# Tuning a minibinder against a HEPN domain-containing protein

The target is a HEPN domain-containing protein from Rhodospirillaceae.

Target sequence: MTAAERDIEAARRLLPEMPDQAIFHAQQAAEKMTRAVCEGEGLAVGRTHNIGQAAGSLPDGHVFKEDLLGLDSLSAAATAWRYPSPGGWFPAMPDPGDVEAALADIEALLPEIRDWLSER

Starting binder: SKRELMLLAIQLHIETAEDETDKAVLREIYETVETQDITSEELAAKQDRLIAENDVTDYARDSFRMILMAHVYLFGQ

Predicted structure:
């Protein structure tokens, strides 16, 4: 969880000037949070960039499953950054407001996950 | 400044990396940007060499891609 907190802080420092860099760190935080919850349930999760695949392994009705699946939109952004077109074309700069909204959701969820992990 | 923004982005990739080899190659990129006025092509070539010469994880590859994108955006090279 400390690693996810560092990514959230990094995203906040980058967001005003570099939203594409900020969303990268937001995605990293969401992956680490999802991995921590899965490991807290004793599930084996490899190094995957697909939040939906990892969160999908959680039991139906798990307290965090729907919240973590809701962050899966960050997986699509991460795929676009990893596989640019053959001509070297880069994706458009994301809307800072959309990045802010994603970070707010992550920031609301992180303390709940941290408290949940501490109780286990 | 543009250089300060680049260095901030690279520093944050270093701080969030978990693998020590990944951190080492990122620190070399930091020092290069800190001390040299390289083009985006020169940066990409250096990144390719570091990946070829080191046993890095996918995190370093992802980070190098994001750093190159930042350089192109800020400097147009």
């Amino acid at each position: 969880m400390t690693a996810a907190e560092r990514d959230i802080e990094a995203a906040r420092r980058l967001l005003p000037e570099m939203p594409d860099q900020a969303i990268f760190h937001a995605q990293q935080a969401a992956e680490k949070m999802t991995r921590a919850v899965c490991e807290g349930e004793g599930l084996a999760v490899g190094r995957t960039h697909n939040i939906g695949q990892a969160a999908g392994s959680l039991p139906d009705g798990h307290v965090f499953k729907e919240d973590l699946l809701g962050l899966d939109s960050l997986s699509a952004a991460a795929t676009a950054w990893r596989y640019p077109s053959p001509g070297g074309w880069f994706p458009a700069m994301p809307d800072p407001g959309d990045v802010e909204a994603a970070l707010a959701d992550i920031e609301a969820l992180l303390p709940e996950i941290r408290d949940w992990l501490s109780e286990r | 400044s543009k250089r300060e923004l680049m260095l901030l982005a690279i520093q944050l990739h270093i701080e969030t990396a978990e693998d020590e080899t990944d951190k080492a190659v990122l620190r070399e990129i930091y020092e290069t940007v800190e001390t040299q006025d390289i083009t985006s092509e020169e940066l990409a070539a250096k990144q390719d060499r570091l990946i070829a010469e080191n046993d890095v994880t996918d995190y370093a590859r992802d980070s190098f891609r994001m750093i190159l994108m930042a350089h192109v955006y800020l400097f147009g090279q």

All structures and binding outcomes here are computed predictions, with nothing measured.

## 1. T16S+D62I

Predicted binding strength for T16S+D62I is far lower than for the starting design, which remains the current lead. On binder helix 1, Thr16 rests against target Arg6, Asp7 and His25, while the smaller serine only grazes the latter two. On helix 4, Ile62 keeps Asp62's contact with target Phe24 and adds Trp81, but cannot form the salt bridge to Arg82. Losing that charge pair is a plausible cost, although this design cannot separate the two replacements.

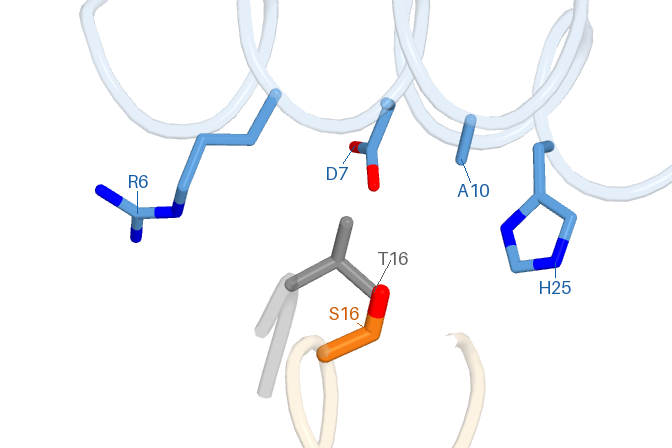
T16S near target Arg6, Asp7 and His25, with the old side chain gray, the new one orange and target residues blue. These views use one predicted model apiece and draw its polar contacts as dashes; only those that persist from model to model count as bonds in the text.

## 2. L8Y+H13F

According to the prediction, L8Y+H13F makes the binder worse at holding the target, so the lead stays. Both sit on helix 1. Tyr8 keeps target Leu14 and adds Arg13, while Phe13 keeps target Phe24 and adds Gln21 and His25. These extra contacts don't explain the drop. Phenylalanine lacks histidine's hydrogen-bonding nitrogens, which might matter beside polar neighbors.

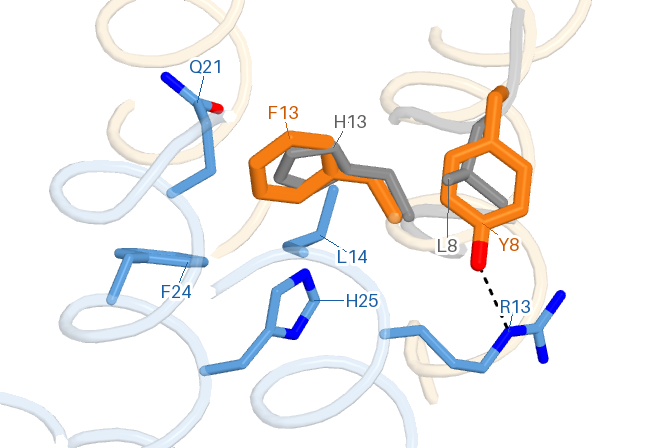
L8Y+H13F with target Arg13, Leu14, Gln21, Phe24 and His25.

## 3. L12W+E15D

With L12W+E15D, the binder is predicted to be on par with the current lead, and neither replacement is kept. Trp12 covers the same target patch as Leu12 (Ala10, Arg13 and Leu14) and extends to Glu9. Further along helix 1, Glu15 hardly reaches the target, whereas Asp15 makes a backbone hydrogen bond to its Arg6. There seems to be room for a large ring here, with no evident reward.

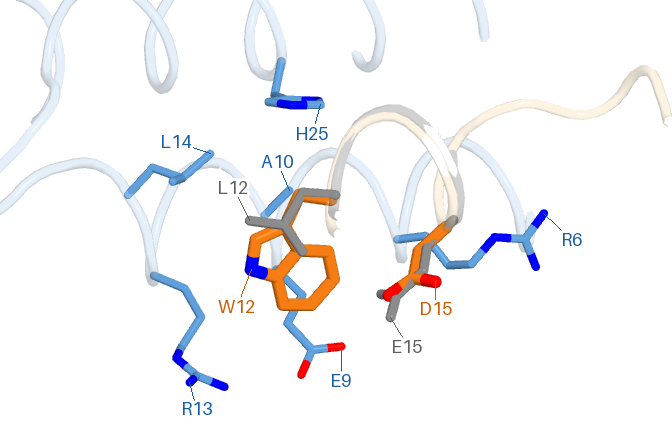
L12W+E15D with target Arg6, Glu9, Ala10, Arg13 and Leu14.

## 4. A9L+M69L

Once A9L+M69L is in place, the modelled binder holds the target more loosely, so the pair is dropped. On helix 1, Ala9 sits against target Met18; the bulkier leucine meets Leu14 and Gln21 instead. Binder Leu5 and Leu8 lose target Glu17 and Leu14, respectively, suggesting that the helix shifts. On helix 4, Leu69 retains target Trp81 and Phe90 but loses methionine's reach to Pro91. New polar contacts with target Lys32 and Arg35 apparently don't compensate.

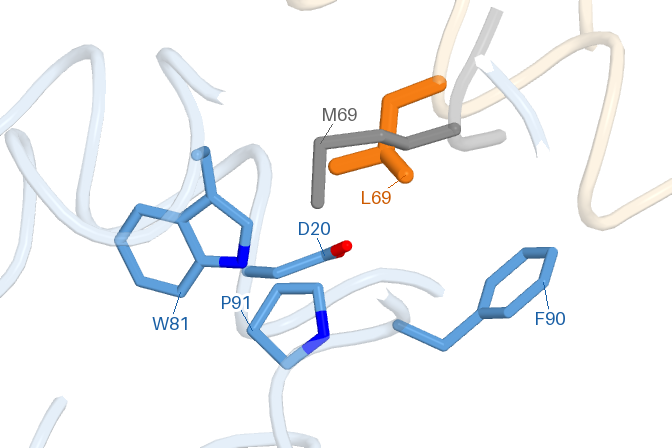
M69L with target Asp20, Trp81, Phe90 and Pro91.

## 5. L8E+M66F

If you make L8E+M66F, predicted binding stays put, and so does the lead. Binder position 8 trades a nonpolar contact with target Leu14 for a salt bridge to Arg13. On helix 4, Phe66 preserves the backbone hydrogen bond to target Gln21 and the contacts with Phe24 and Trp81, though it no longer nestles against Gln21. That aromatic patch appears to accept either methionine or phenylalanine.

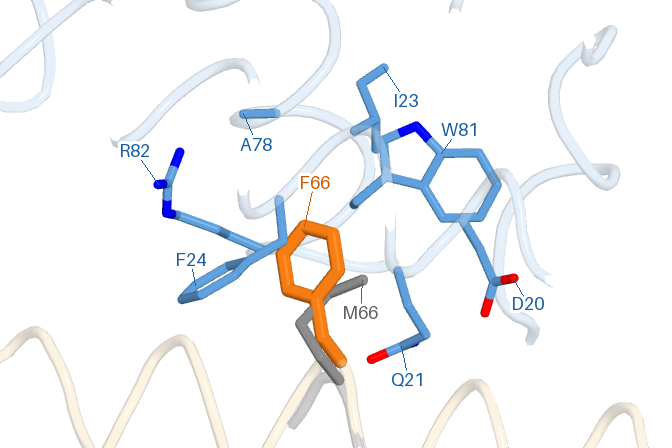
M66F with target Gln21, Phe24 and Trp81.

## 6. R65L+M69Q

Computed binding strength for R65L+M69Q seems level with the current lead, which is retained. On helix 4, Arg65 leans on target Pro84, while Leu65 merely brushes Trp81 and Arg82. Binder Gln69 keeps target Phe90, gives up Trp81 and Pro91, and hydrogen bonds to Asp20. The amide's new polar interaction may offset the lost hydrophobic contact.

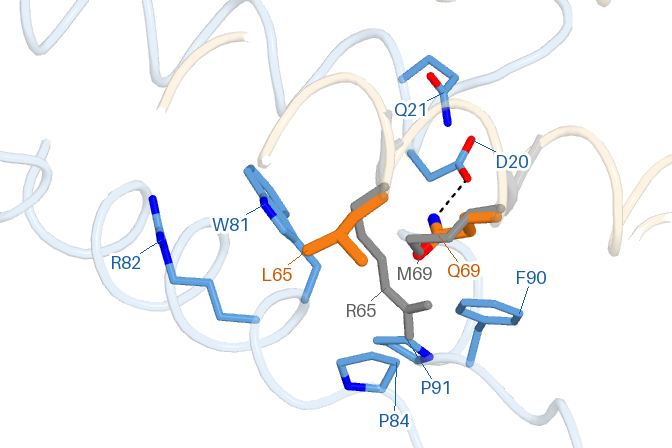
R65L+M69Q with target Asp20, Trp81, Arg82, Pro84, Phe90 and Pro91.

## 7. R65Q+Y73R

The prediction has R65Q+Y73R making the binder better at holding the target, and this becomes the current lead. Near the end of helix 4, Tyr73 simply lies against target Met93. Arginine keeps that contact while adding a salt bridge to target Asp20 and a hydrogen bond to the Pro91 backbone, a natural fit for a long side chain with a positive, hydrogen-donating tip.

Binder Gln65 largely lets go of target Pro84, and binder Asp62 gains a hydrogen bond to target His49. Arg73 looks like the main contributor, but it isn't tested alone.

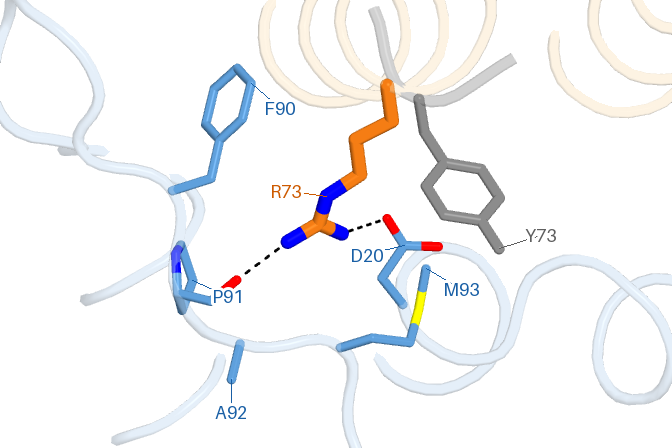
Y73R with target Asp20, Phe90, Pro91 and Met93.

## 8. L12Q+R73N

L12Q+R73N gives a binder expected to match the current lead, so Leu12 and Arg73 stay. Gln12 still touches target Ala10 and Leu14, and now hydrogen bonds to Arg13. The shorter, neutral Asn73 hydrogen bonds to target Asp20 but loses the salt bridge, along with Pro91 and Met93. Either a neutral partner for Asp20 is enough, or Gln12 makes up the difference.

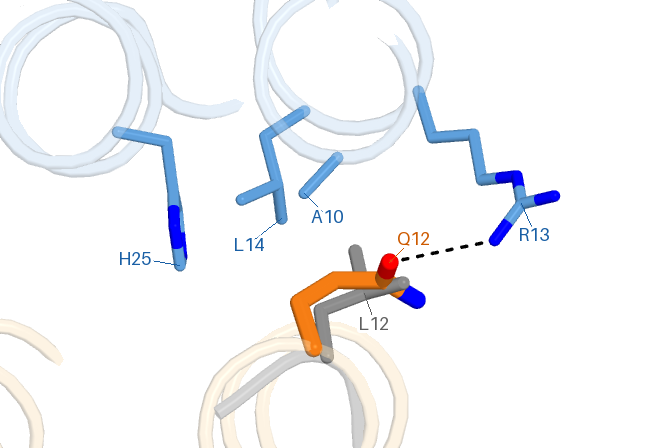
L12Q with target Ala10, Arg13, Leu14 and His25.

## 9. T16S+H71F

Once T16S+H71F is introduced, the binder is predicted to bind more tightly, and both replacements carry forward. Where Thr16 rested against the surface, Ser16 hydrogen bonds to target Asp7 and Lys32, with a backbone hydrogen bond to Lys32 as well. Nearby, binder loop residue Glu18 gains a salt bridge to target Arg35.

Removing threonine's methyl may let the hydroxyl settle between these charges. Serine made no such bonds alongside D62I in design 1, so context seems to matter. Neither His71 nor Phe71 on helix 4 steadily contacts the target, so any contribution there is presumably indirect.

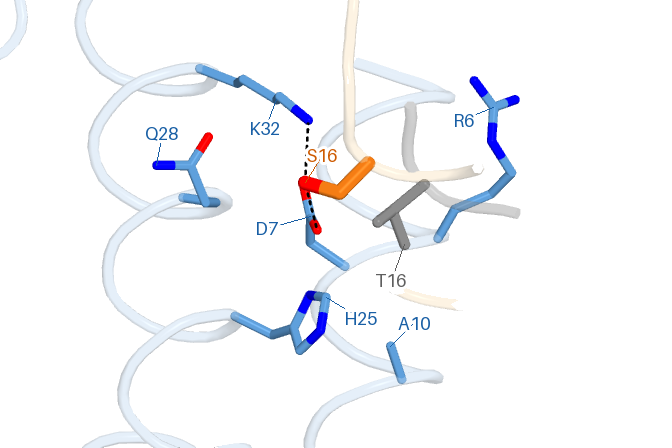
T16S with target Asp7, His25, Gln28 and Lys32.

## 10. L12H+D62R

If you make L12H+D62R, computed binding goes up, giving a new lead. Reversing the charge at binder position 62 changes its partner: aspartate paired with target Arg82, whereas arginine forms a salt bridge with Glu31 and lies against His49, hydrogen bonding to it. Together with the isoleucine in design 1, this suggests that the position benefits from a charge partner.

Binder His12 keeps target Ala10 and Leu14 and adds His25, while binder Ala44 and Leu68 gain contact with target Tyr83. These may share the credit.

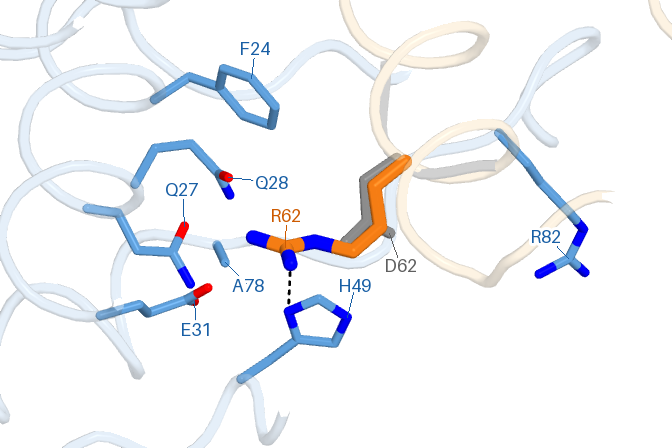
D62R with target Phe24, Glu31, His49 and Arg82.

## 11. S16D+Y59H

Modelled binding strength for S16D+Y59H is far lower than for the current lead, and the pair is discarded. Asp16 forms a salt bridge with target Lys32, but also puts a negative charge beside Asp7, serine's former hydrogen-bond partner. On helix 4, His59 hydrogen bonds to target Gln28 but gives up tyrosine's fit against Phe24 and Gln28. Repulsion and lost aromatic contact could both contribute.

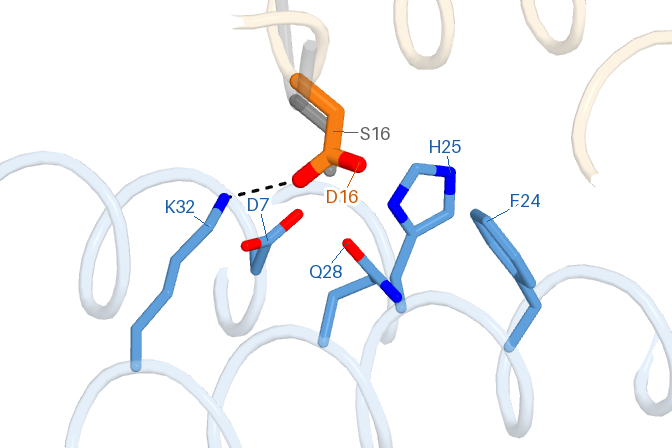
S16D with target Asp7, Gln28 and Lys32.

## 12. H12A+E20D

By the prediction, H12A+E20D leaves the binder no better or worse at holding the target, and the lead is unchanged. Ala12 keeps target His25 but loses Ala10 and Leu14, while binder Glu15 picks up a salt bridge to target Arg13. Binder position 20, on helix 2, makes no lasting target contact as either acid. Side-chain size at position 12 appears to matter little.

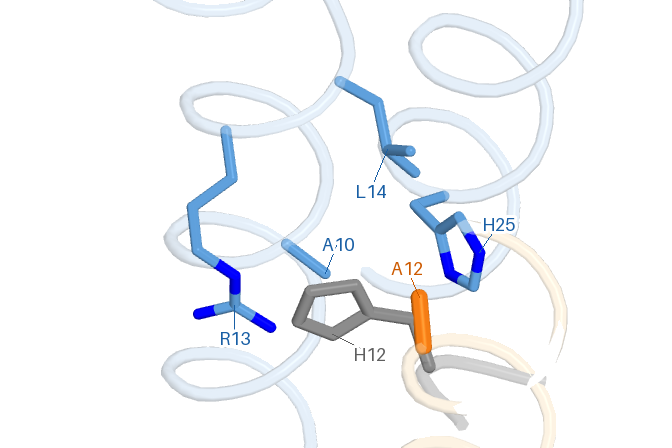
H12A with target Ala10, Arg13, Leu14 and His25.

## 13. L5A+R73K

L5A+R73K is predicted to give a poorer binder than the current lead and is not kept. Early in helix 1, Leu5 lies across target Glu17 and Met18, but alanine scarcely reaches Met18. Binder Leu8 and Ala9 also lose target Leu14 and Met18, respectively. Lys73 preserves the salt bridge to target Asp20 and contact with Met93, yet loses Phe90 and the Pro91 backbone hydrogen bond. Either set of losses could account for the decline.

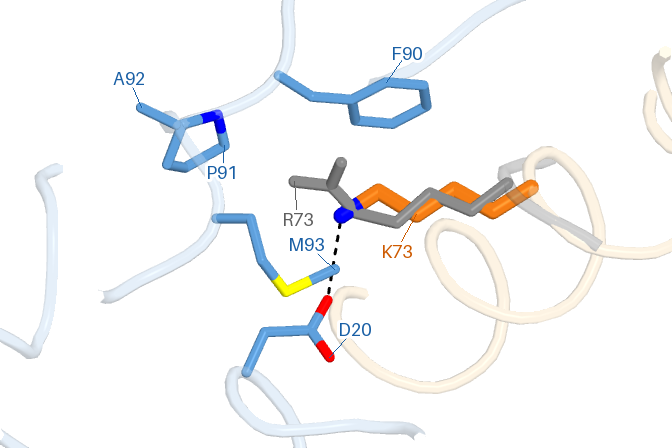
R73K with target Asp20, Phe90, Pro91 and Met93.

## 14. H13E+L68W

With H13E+L68W in place, the binder is expected to bind far more loosely, so the lead stands. In the lead, His13 hydrogen bonds to target Gln21 and touches Phe24, while Leu68 on helix 4 meets target Tyr83. The variant cannot be placed reliably on the target, leaving no new contacts to interpret. A charge beside Phe24 or crowding at Tyr83 could be responsible, but both are guesses.

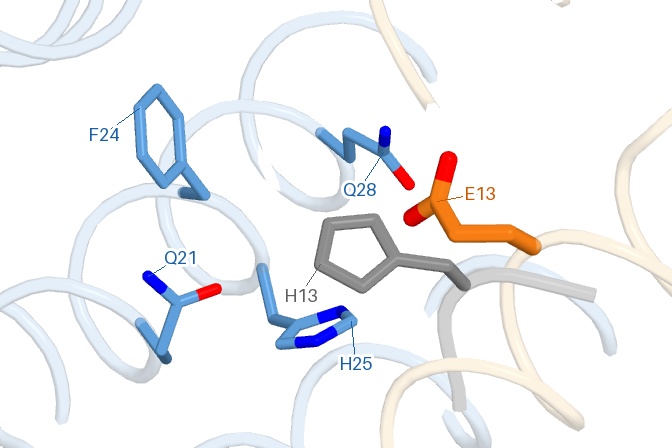
H13E with target Gln21, Phe24, His25 and Gln28.

## 15. L5R+R73M

Make L5R+R73M and predicted binding goes down, so neither replacement carries forward. Arg5 forms a salt bridge with target Glu17 but loses leucine's contact with Met18. Met73 retains only target Met93, losing Phe90 and lacking the charge and hydrogen-bond donors for Asp20 and Pro91. The new salt bridge apparently cannot cover these losses.

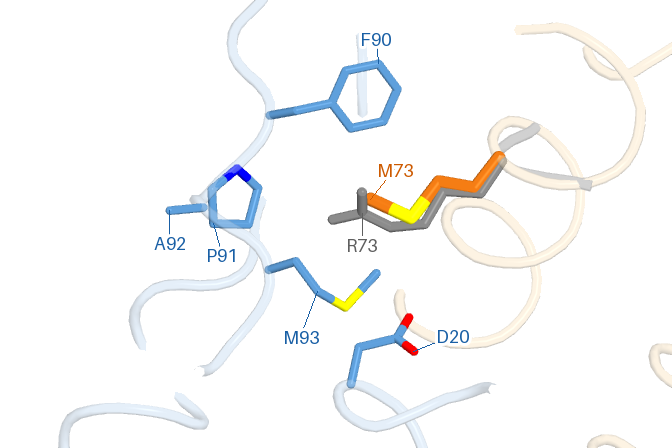
R73M with target Asp20, Phe90, Pro91 and Met93.

## 16. L5K+R73E

Computed binding strength for L5K+R73E is lower than for the current lead, which stays. Lys5 also pairs with target Glu17 at the expense of Met18, and neighboring binder Leu8 and Ala9 lose their target contacts. Glu73 gives up arginine's interactions and places a negative charge near target Asp20. Repulsion is a reasonable suspect, though its effect cannot be separated from the loosening along helix 1.

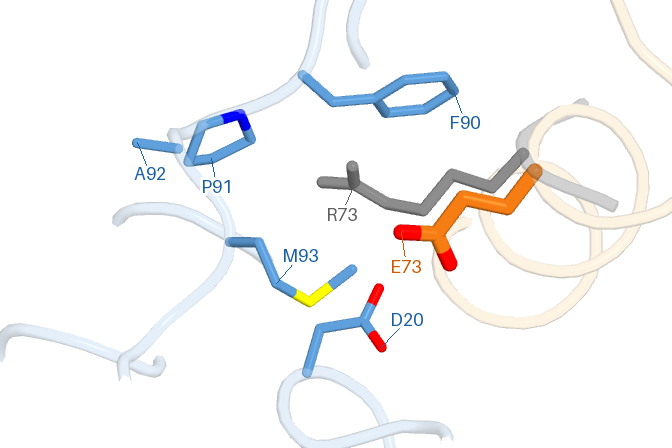
R73E with target Asp20, Phe90, Pro91 and Met93.

## The final design and what the target favors

The best overall is design 10, carrying L12H+T16S+D62R+R65Q+H71F+Y73R. It is predicted to bind far better than the start, with a confidently modelled interface.

Final binder: SKRELMLLAIQHHIESAEDETDKAVLREIYETVETQDITSEELAAKQDRLIAENDVTDYARRSFQMILMAFVRLFGQ

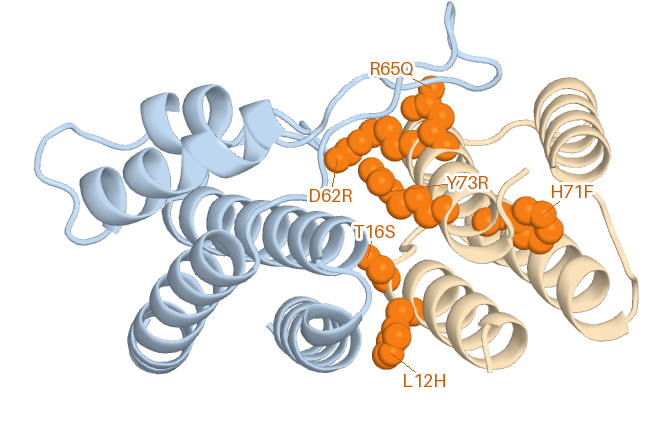
The final complex, with the target pale blue, the binder pale orange and side chains that differ from the start as orange spheres.

Binder helices 1 and 4 carry most of the interface. Because replacements come in pairs, preferences at single positions remain inferences.

On helix 1, the predictions favor hydrophobic Leu5 and small Ala9 against target Met18, His13 beside target Gln21 and Phe24, and a small, neutral hydroxyl at position 16 between target Asp7 and Lys32. Just beyond, acidic Glu18 pairs with target Arg35 and Arg47.

On helix 4, they favor aromatic Tyr59 against target Phe24, Arg62 facing target Glu31 and His49, methionine or phenylalanine at position 66, and Leu68 against target Tyr83. Position 73 seems to want a hydrogen-bond donor for target Asp20, with arginine also reaching the Pro91 backbone. Binder positions 12 and 65 tolerate varied side chains, and position 69 accepts methionine or glutamine.

The predictions argue against acids at binder positions 13, 16 and 73, isoleucine at 62, extra bulk at 9, and trading Leu5 for a small or positive side chain, even when a new salt bridge comes with the trade.